The target was the MmcQ-like protein from Tannerella serpentiformis.

Target sequence: MNIEEVRDYCLKLKNAEESFPFGEDTLVFKVEGKMFLAMSLNDEDPHVAVKCDPDEALLLRDRYKAVVPAHHFNKKHWNDIYLNRDMNDHDIRRWILHSYESVILQLPAAIRRKYEYV

Starting minibinder: MSARERRRARLKAQARVLLAQFDDLIASGAEPMLLRSMDRLARRLEEEGGGDERAREYARQIRATVARHRASQ

This is the structural model for those sequences.
Amino acid sequence: MNIEEVRDYCLKLKNAEESFPFGEDTLVFKVEGKMFLAMSLNDEDPHVAVKCDPDEALLLRDRYKAVVPAHHFNKKHWNDIYLNRDMNDHDIRRWILHSYESVILQLPAAIRRKYEYV
Amino acid sequence: MSARERRRARLKAQARVLLAQFDDLIASGAEPMLLRSMDRLARRLEEEGGGDERAREYARQIRATVARHRASQ
């Protein structure tokens, strides 16, 4: 999976917005103003920072060489996932979606109702 | 507009974004990257600002925001 494919996937998520709060070399995706993904556009070993349940984050780090504590974000709640190691594209998308949903679950109830299915 | 003026405008725009989003970015867990980015941004504004009072004002505001945050830790 590459950076363009990550960007394309995130843009399909409801109300996901790209932004560059840290400068043009770092792409950040937000939903309802809350960050759920960040990635450097210039790294030779592409990876994404994503929010993860702390218990799941530890399990993923044990299971995958691709998953490490985030380099630039809170290490309890954020993992870095390397796009070109031992995690397949389907599972990378799953954990991006997990980050997006985790952010939504923390929103006030009135705002969360926009994201309830049907 | 000269290249230097364009760079200075981009730095000022970034300052507006980071200052406006400071509390939300801290709450999101971006503190390590945010504080490094803000320190670097303040330095660049001081270096590139010249006689631009707005750029100097942003640099002061950034440094004050970072200092206040670090003192509260």
């Amino acid at each position: 999976m590459n950076i363009e494919e990550v960007r394309d996937y995130c843009l399909k998520l409801k109300n996901a917005e790209e932004s560059f709060p840290f400068g043009e070399d770092t792409l950040v995706f937000k939903v309802e103003g809350k960050m759920f993904l960040a990635m450097s556009l210039n790294d030779e070993d592409p990876h994404v920072a994503v929010k993860c349940d702390p218990d799941e984050a530890l399990l993923l780090r044990d299971r995958y060489k691709a998953v490490v504590p985030a380099h630039h974000f809170n290490k309890k709640h954020w993992n870095d996932i390397y796009l070109n190691r031992d995690m397949n594209d389907h599972d990378i998308r799953r954990w991006i979606l997990h980050s997006y949903e985790s952010v939504i679950l923390q929103l006030p109830a009135a705002i969360r109702r926009k994201y309830e299915y049907v | 507009m000269s290249a230097r003026e364009r760079r200075r405008a981009r730095l000022k725009a970034q300052a507006r974004v980071l200052l406006a989003q400071f509390d939300d970015l801290i709450a999101s867990g971006a503190e390590p990257m945010l504080l490094r980015s803000m320190d670097r941004l303040a330095r660049r504004l001081e270096e590139e600002g010249g006689g631009d009072e707005r750029a100097r004002e942003y640099a002061r505001q950034i440094r004050a925001t970072v200092a206040r945050h670090r003192a509260s830790q």

Every structure here was modeled, and every binding outcome was predicted from those models rather than measured.

## L25Q

The first mutant, L25Q in helix 1 of the binder, gave a predicted loss against the starting design. Leucine had rested against the target's F22. Glutamine kept that contact and reached target M35, but binder residues V17, S28 and M33 each gave up a contact. A polar amide was probably a poor match for these greasy neighbors, and the starting design remained the current lead.

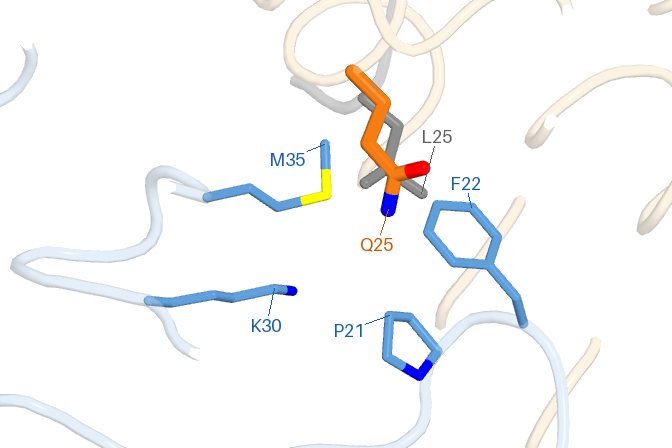
L25Q beside target P21, F22, K30 and M35, with the old side chain in gray, the new one in orange and target residues in blue. Throughout, dashed lines are the polar contacts of just the one model drawn; the text counts only contacts that most of the models share.

## L25F

With L25F at the same position, the predicted effect was positive. Where leucine had met only F22 on the target, phenylalanine spread across P21, F22, K30 and M35. The broad, nonpolar ring seemed to fill this patch more completely, and the mutant became the current lead.

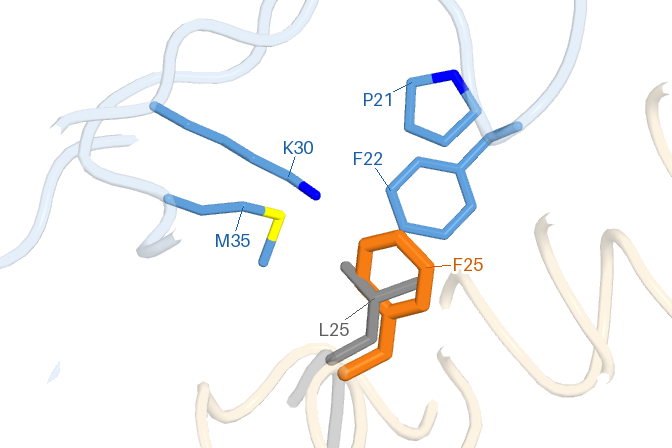
L25F with target residues P21, F22, K30 and M35.

## Q21Y and R36Y

Pairing Q21Y in helix 1 with R36Y in helix 2 brought a predicted loss. The glutamine had hydrogen-bonded to target K30, and the arginine had both hydrogen-bonded to and leaned against target H72. Neither tyrosine found a lasting partner. Either lost interaction could have mattered, and both substitutions were dropped.

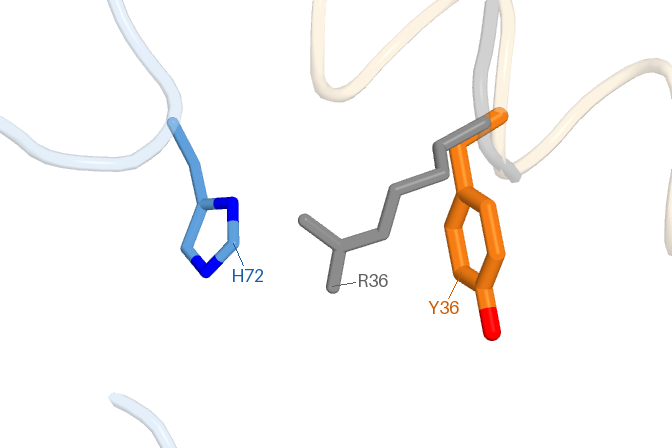
R36Y beside the target's H72.

## S28D

S28D, at the end of helix 1, produced a predicted gain. Aspartate preserved the hydrogen bond from this position's backbone to target W78, settled against target K34 and M35, and added a hydrogen bond to the M35 backbone. A carboxylate is a good acceptor for a backbone NH, and its charge probably suited the nearby lysine. The current lead now carried L25F and S28D.

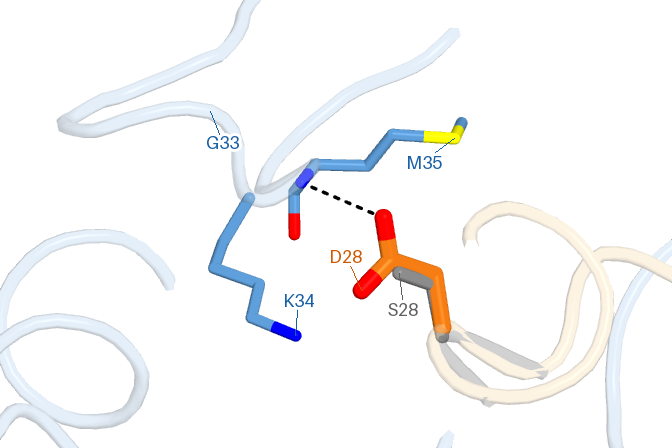
S28D with target residues G33, K34 and M35.

## Q14W

The predicted effect of Q14W, in helix 1, was negative. Like glutamine, tryptophan hydrogen-bonded to the backbone of target P21, and it also lay against target F22 and G23. However, the binder's L18 lost touch with P21, suggesting that the bulky ring disturbed the fit one helical turn away. Q14 stayed.

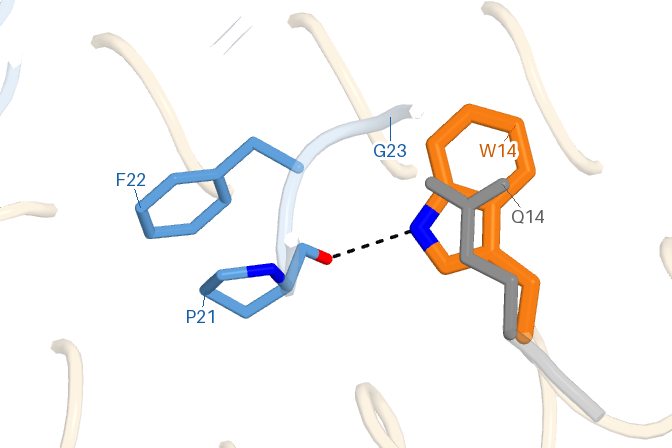
Q14W next to target P21, F22 and G23.

## A30I

A30I, at the start of helix 2, caused a large predicted loss. Alanine had sat against target F73, and isoleucine reached target F22 and M35 as well. Although the binder's V17 and M33 picked up contacts, its D28 no longer nestled against target K34 and M35, and its L34 left F22. The branched side chain may have wedged these neighbors out of place, so alanine remained the better predicted fit.

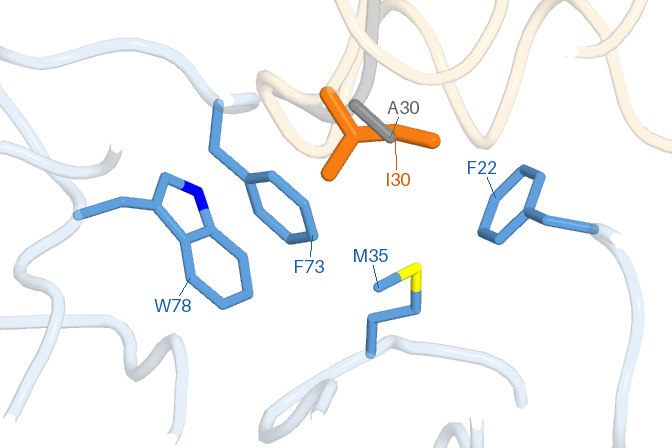
A30I among target residues F22, M35, F73 and W78.

## V17R and L18A

The adjacent helix 1 substitutions V17R and L18A had a strongly negative predicted effect and were discarded. V17 had only grazed target P21, whereas L18 had covered both P21 and F22. Neither replacement engaged the target consistently, and the binder's Q14 lost its hydrogen bond to the P21 backbone. Removing the leucine's hydrophobic surface was a plausible cause, though the arginine could have contributed.

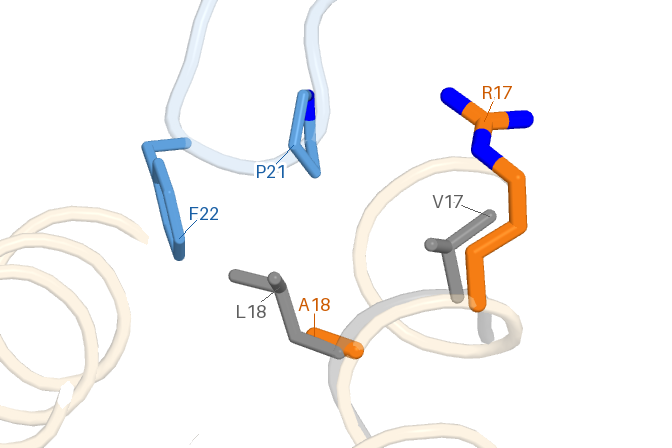
V17R and L18A with target P21 and F22.

## Q21E and R36M

Combining Q21E in helix 1 with R36M in helix 2 yielded a predicted gain. Glutamate turned the hydrogen bond with target K30 into a salt bridge. Methionine lay against target H72, which the arginine only brushed in the current lead. Charge pairing and closer packing could each have helped, but neither substitution was tested alone. Both joined L25F and S28D in the current lead.

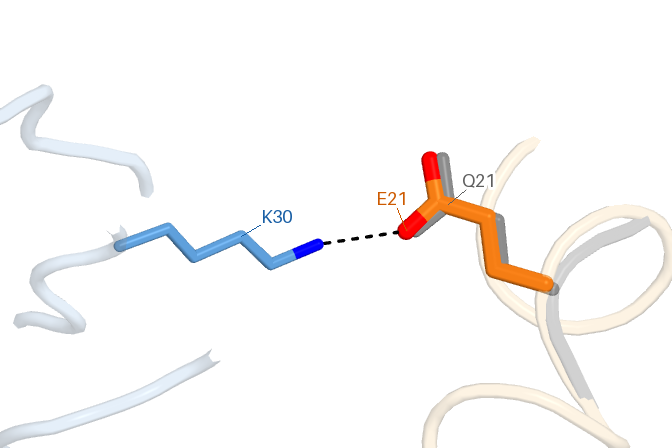
Q21E beside the target's K30.

## D28K

Reversing the charge at the end of helix 1 with D28K led to a large predicted loss. In the current lead, D28 formed salt bridges with target K34 and K51, alongside its hydrogen bonds to M35 and W78. Lysine still touched K34 and M35 but lost all of those polar links. The binder's E21 and F25 also parted from target K30, and its L18 from P21. Repulsion from the target's lysines was the likely reason, and D28 was retained.

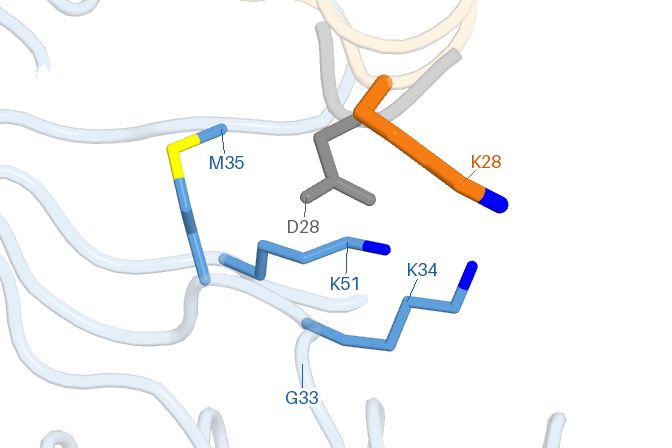
D28K with target residues G33, K34, M35 and K51.

## F25L

F25L restored the starting residue in helix 1, and the predicted effect was negative. Leucine reached target F22 and M35 but not P21 or K30, while the binder's Q14 lost its hydrogen bond to the P21 backbone. This supported the idea that the ring's wider coverage mattered, and phenylalanine kept its place.

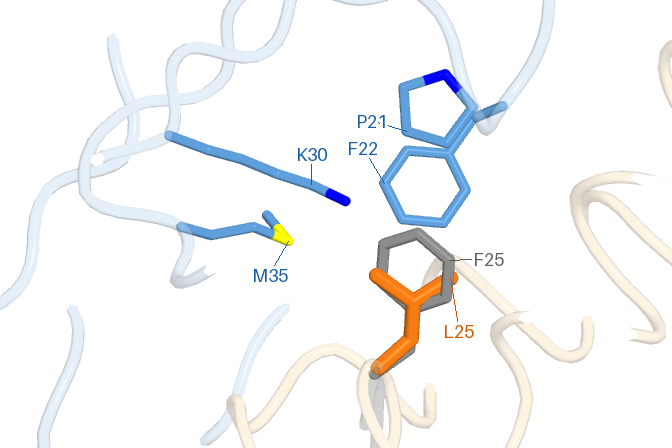
F25L with target P21, F22, K30 and M35.

## F25L and P32G

The next mutant coupled F25L with P32G in helix 2, for a predicted loss against the current lead. Leucine again missed target P21 and K30. Proline had rested against target H72 and F73, while glycine made only glancing contact with H72. Because F25L was unfavorable by itself, the cost of removing the proline remained unclear. Neither substitution was kept.

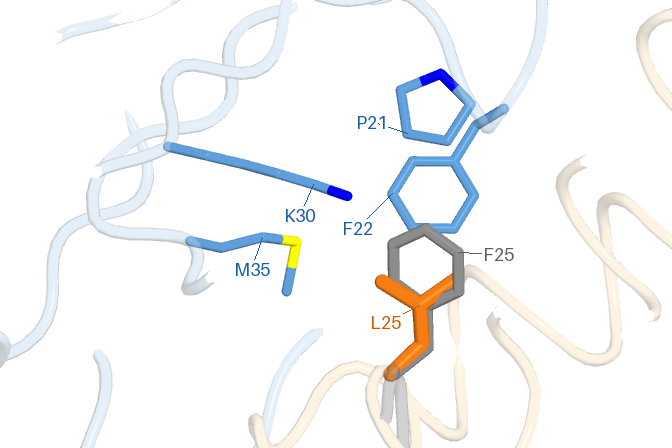
The F25L substitution of this pair, near target P21, F22, K30 and M35.

## R10N and M33F

Together, R10N in helix 1 and M33F in helix 2 had a negative predicted effect. Asparagine gave up the arginine's faint contact with target E24. Phenylalanine kept the methionine's contacts with target F22, H72 and F73, including the hydrogen bond between its backbone and that of H72, and added target T26. The contacts did not explain the result, and the current lead stood.

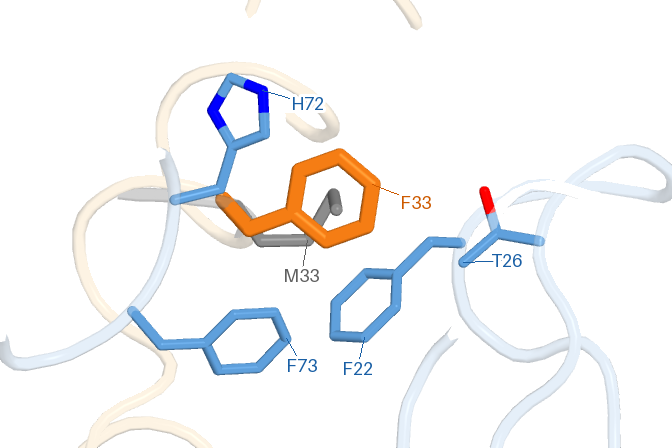
M33F among target residues F22, T26, H72 and F73.

## G29A

G29A, in the loop between helices 1 and 2, resulted in a large predicted loss. Alanine retained the main-chain hydrogen bond with target N74 and added packing there, but the binder's neighboring D28 lost its backbone hydrogen bond to target W78. Glycine allows backbone angles that are costly for other residues, so even a methyl group may have strained this turn. G29 stayed.

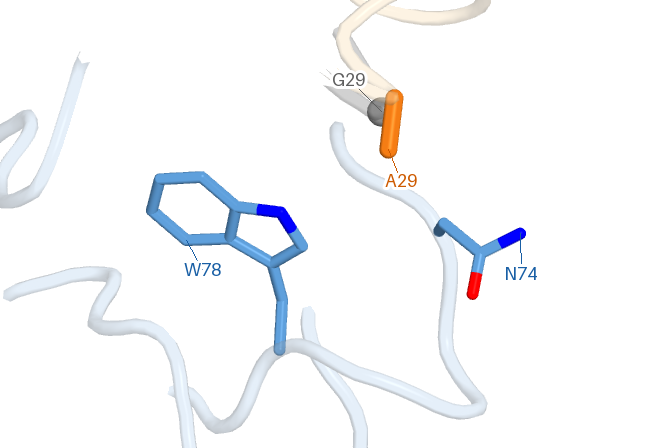
G29A with target N74 and W78.

## R10M

R10M in helix 1 was predicted to be roughly neutral. Arginine and methionine both merely skimmed target E24, suggesting that a positive charge contributed little at this edge of the interface. The current lead kept R10.

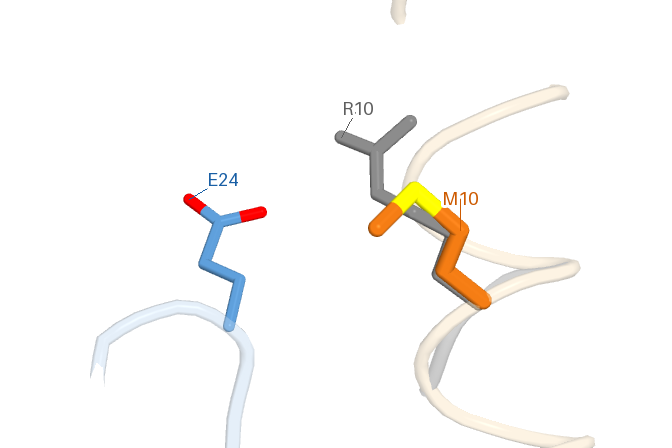
R10M beside the target's E24.

## Q14H

For Q14H in helix 1, the outcome was a predicted loss. In the current lead, glutamine hydrogen-bonded to the backbones of both target P21 and F22. Histidine kept the bond to P21 but only leaned on F22, and the binder's L18 lost contact with P21, as it had with Q14W. The flexible amide, which was retained, appeared to suit this target loop better than either ring.

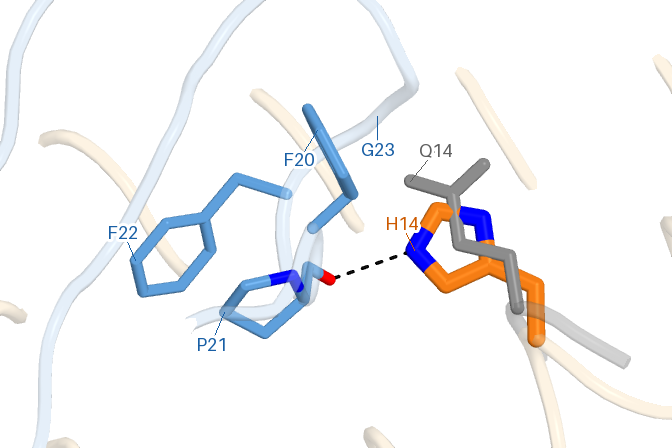
Q14H with target residues F20, P21, F22 and G23.

## D28N and L34I

D28N in helix 1 came with L34I in helix 2, and the predicted effect was strongly negative. Asparagine preserved the hydrogen bonds to target M35 and W78, but lost the salt bridges to target K34 and K51 and the packing against K34 and M35. Isoleucine touched target F22 as leucine had. The missing negative charge was the likelier explanation, consistent with D28K, although a cost from L34I could not be excluded. Both were dropped.

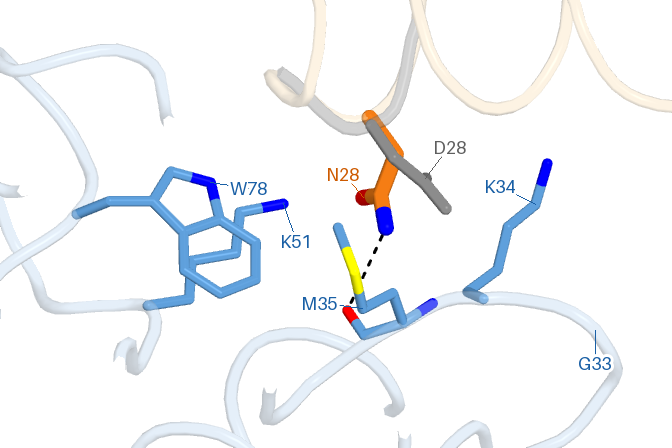
D28N among target G33, K34, M35, K51 and W78.

## E21W

Introducing E21W in helix 1 gave a predicted loss. The salt bridge to target K30 disappeared, and tryptophan made no persistent contact in its place. Like the earlier tyrosine, it suggested that aromatic bulk could not replace a polar partner for this lysine. E21 remained.

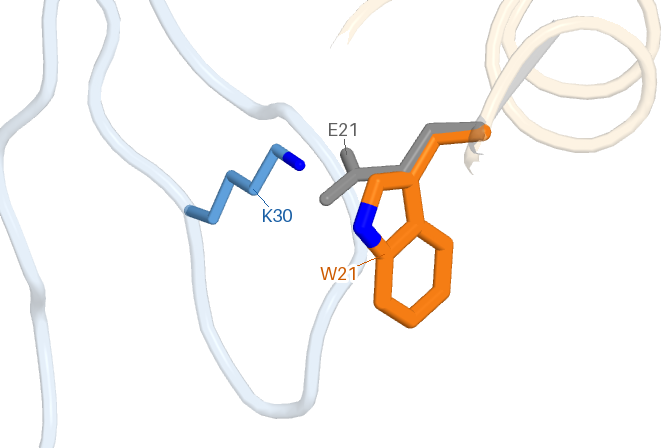
E21W beside the target's K30.

## F25I and A30E

A mutant carrying F25I in helix 1 and A30E in helix 2 showed a large predicted loss and was set aside. F25 had spanned target P21, F22, K30 and M35, and A30 had touched target F73. The mutant could not be placed reliably on the target, so its contacts were unknown. Losing the ring, forcing a charge into a snug nonpolar site, or both might have been responsible.

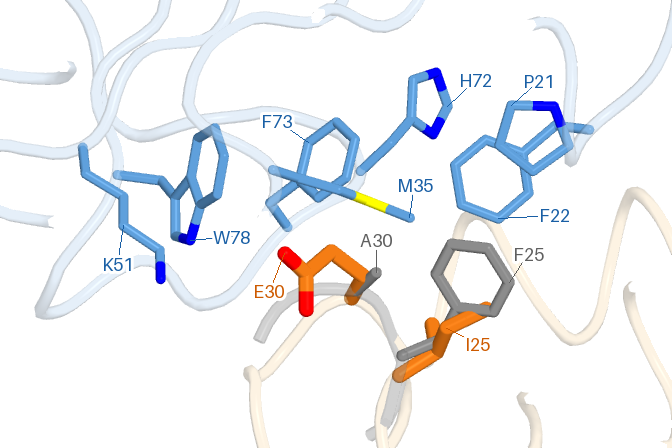
F25I and A30E with target residues including P21, F22, M35 and F73.

## F25I and G29F

When F25I was paired with the loop substitution G29F, the predicted effect was strongly negative. The modeled arrangement was too uncertain to show what became of the F25 contacts or the glycine's backbone bond to target N74. A bulky residue was plausibly disruptive where even alanine had fared badly, but its effect could not be separated from that of F25I. The current lead was unchanged.

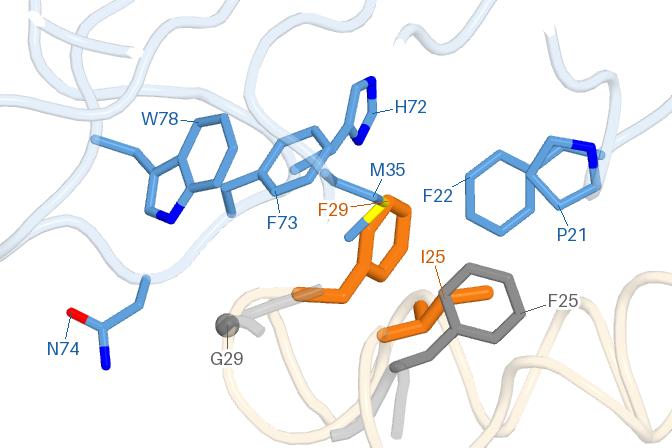
F25I and G29F with target residues including F22, M35, N74 and W78.

## What the predictions favored

The best design overall carried Q21E, L25F, S28D and R36M. It showed a large predicted gain over the start, and its interface was modeled with confidence.

Final sequence: MSARERRRARLKAQARVLLAEFDDFIADGAEPMLLMSMDRLARRLEEEGGGDERAREYARQIRATVARHRASQ

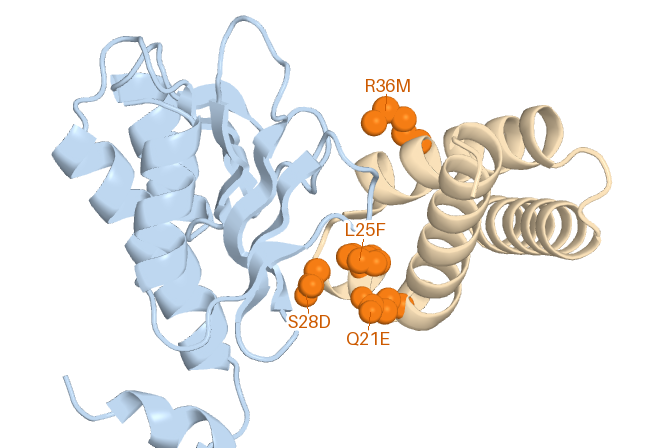
The whole final complex, with the target in pale blue, the binder in pale orange and the side chains that differ from the start as orange spheres.

The predictions favored a binder that covered the target's P21, F22 and M35 with hydrophobic side chains and met the nearby lysines with acids. Phenylalanine at binder position 25 did better than leucine, which did better than glutamine, and L18 helped cover P21 and F22. Aspartate at position 28 paired with target K34 and K51 while hydrogen-bonding to M35 and W78, and glutamate at position 21 paired with target K30. Glutamine at position 14 bonded to the backbone of the target's P21 and F22.

Around the binder's turn, the preference was for small residues: glycine at 29 and alanine at 30. Beyond them, binder P32, M33, L34, M36 and S37 formed a mostly nonpolar face against target F22, H72 and F73, although their individual contributions were not isolated.

The predictions argued against a positive charge at binder position 28, and probably a neutral amide there too. They also disfavored extra bulk at 29 or 30 and aromatic rings at 14 or 21, and trimming L18 looked risky. A larger side chain often touched more of the target while displacing its neighbors' contacts, so the favored designs were those in which the surrounding interface also held together.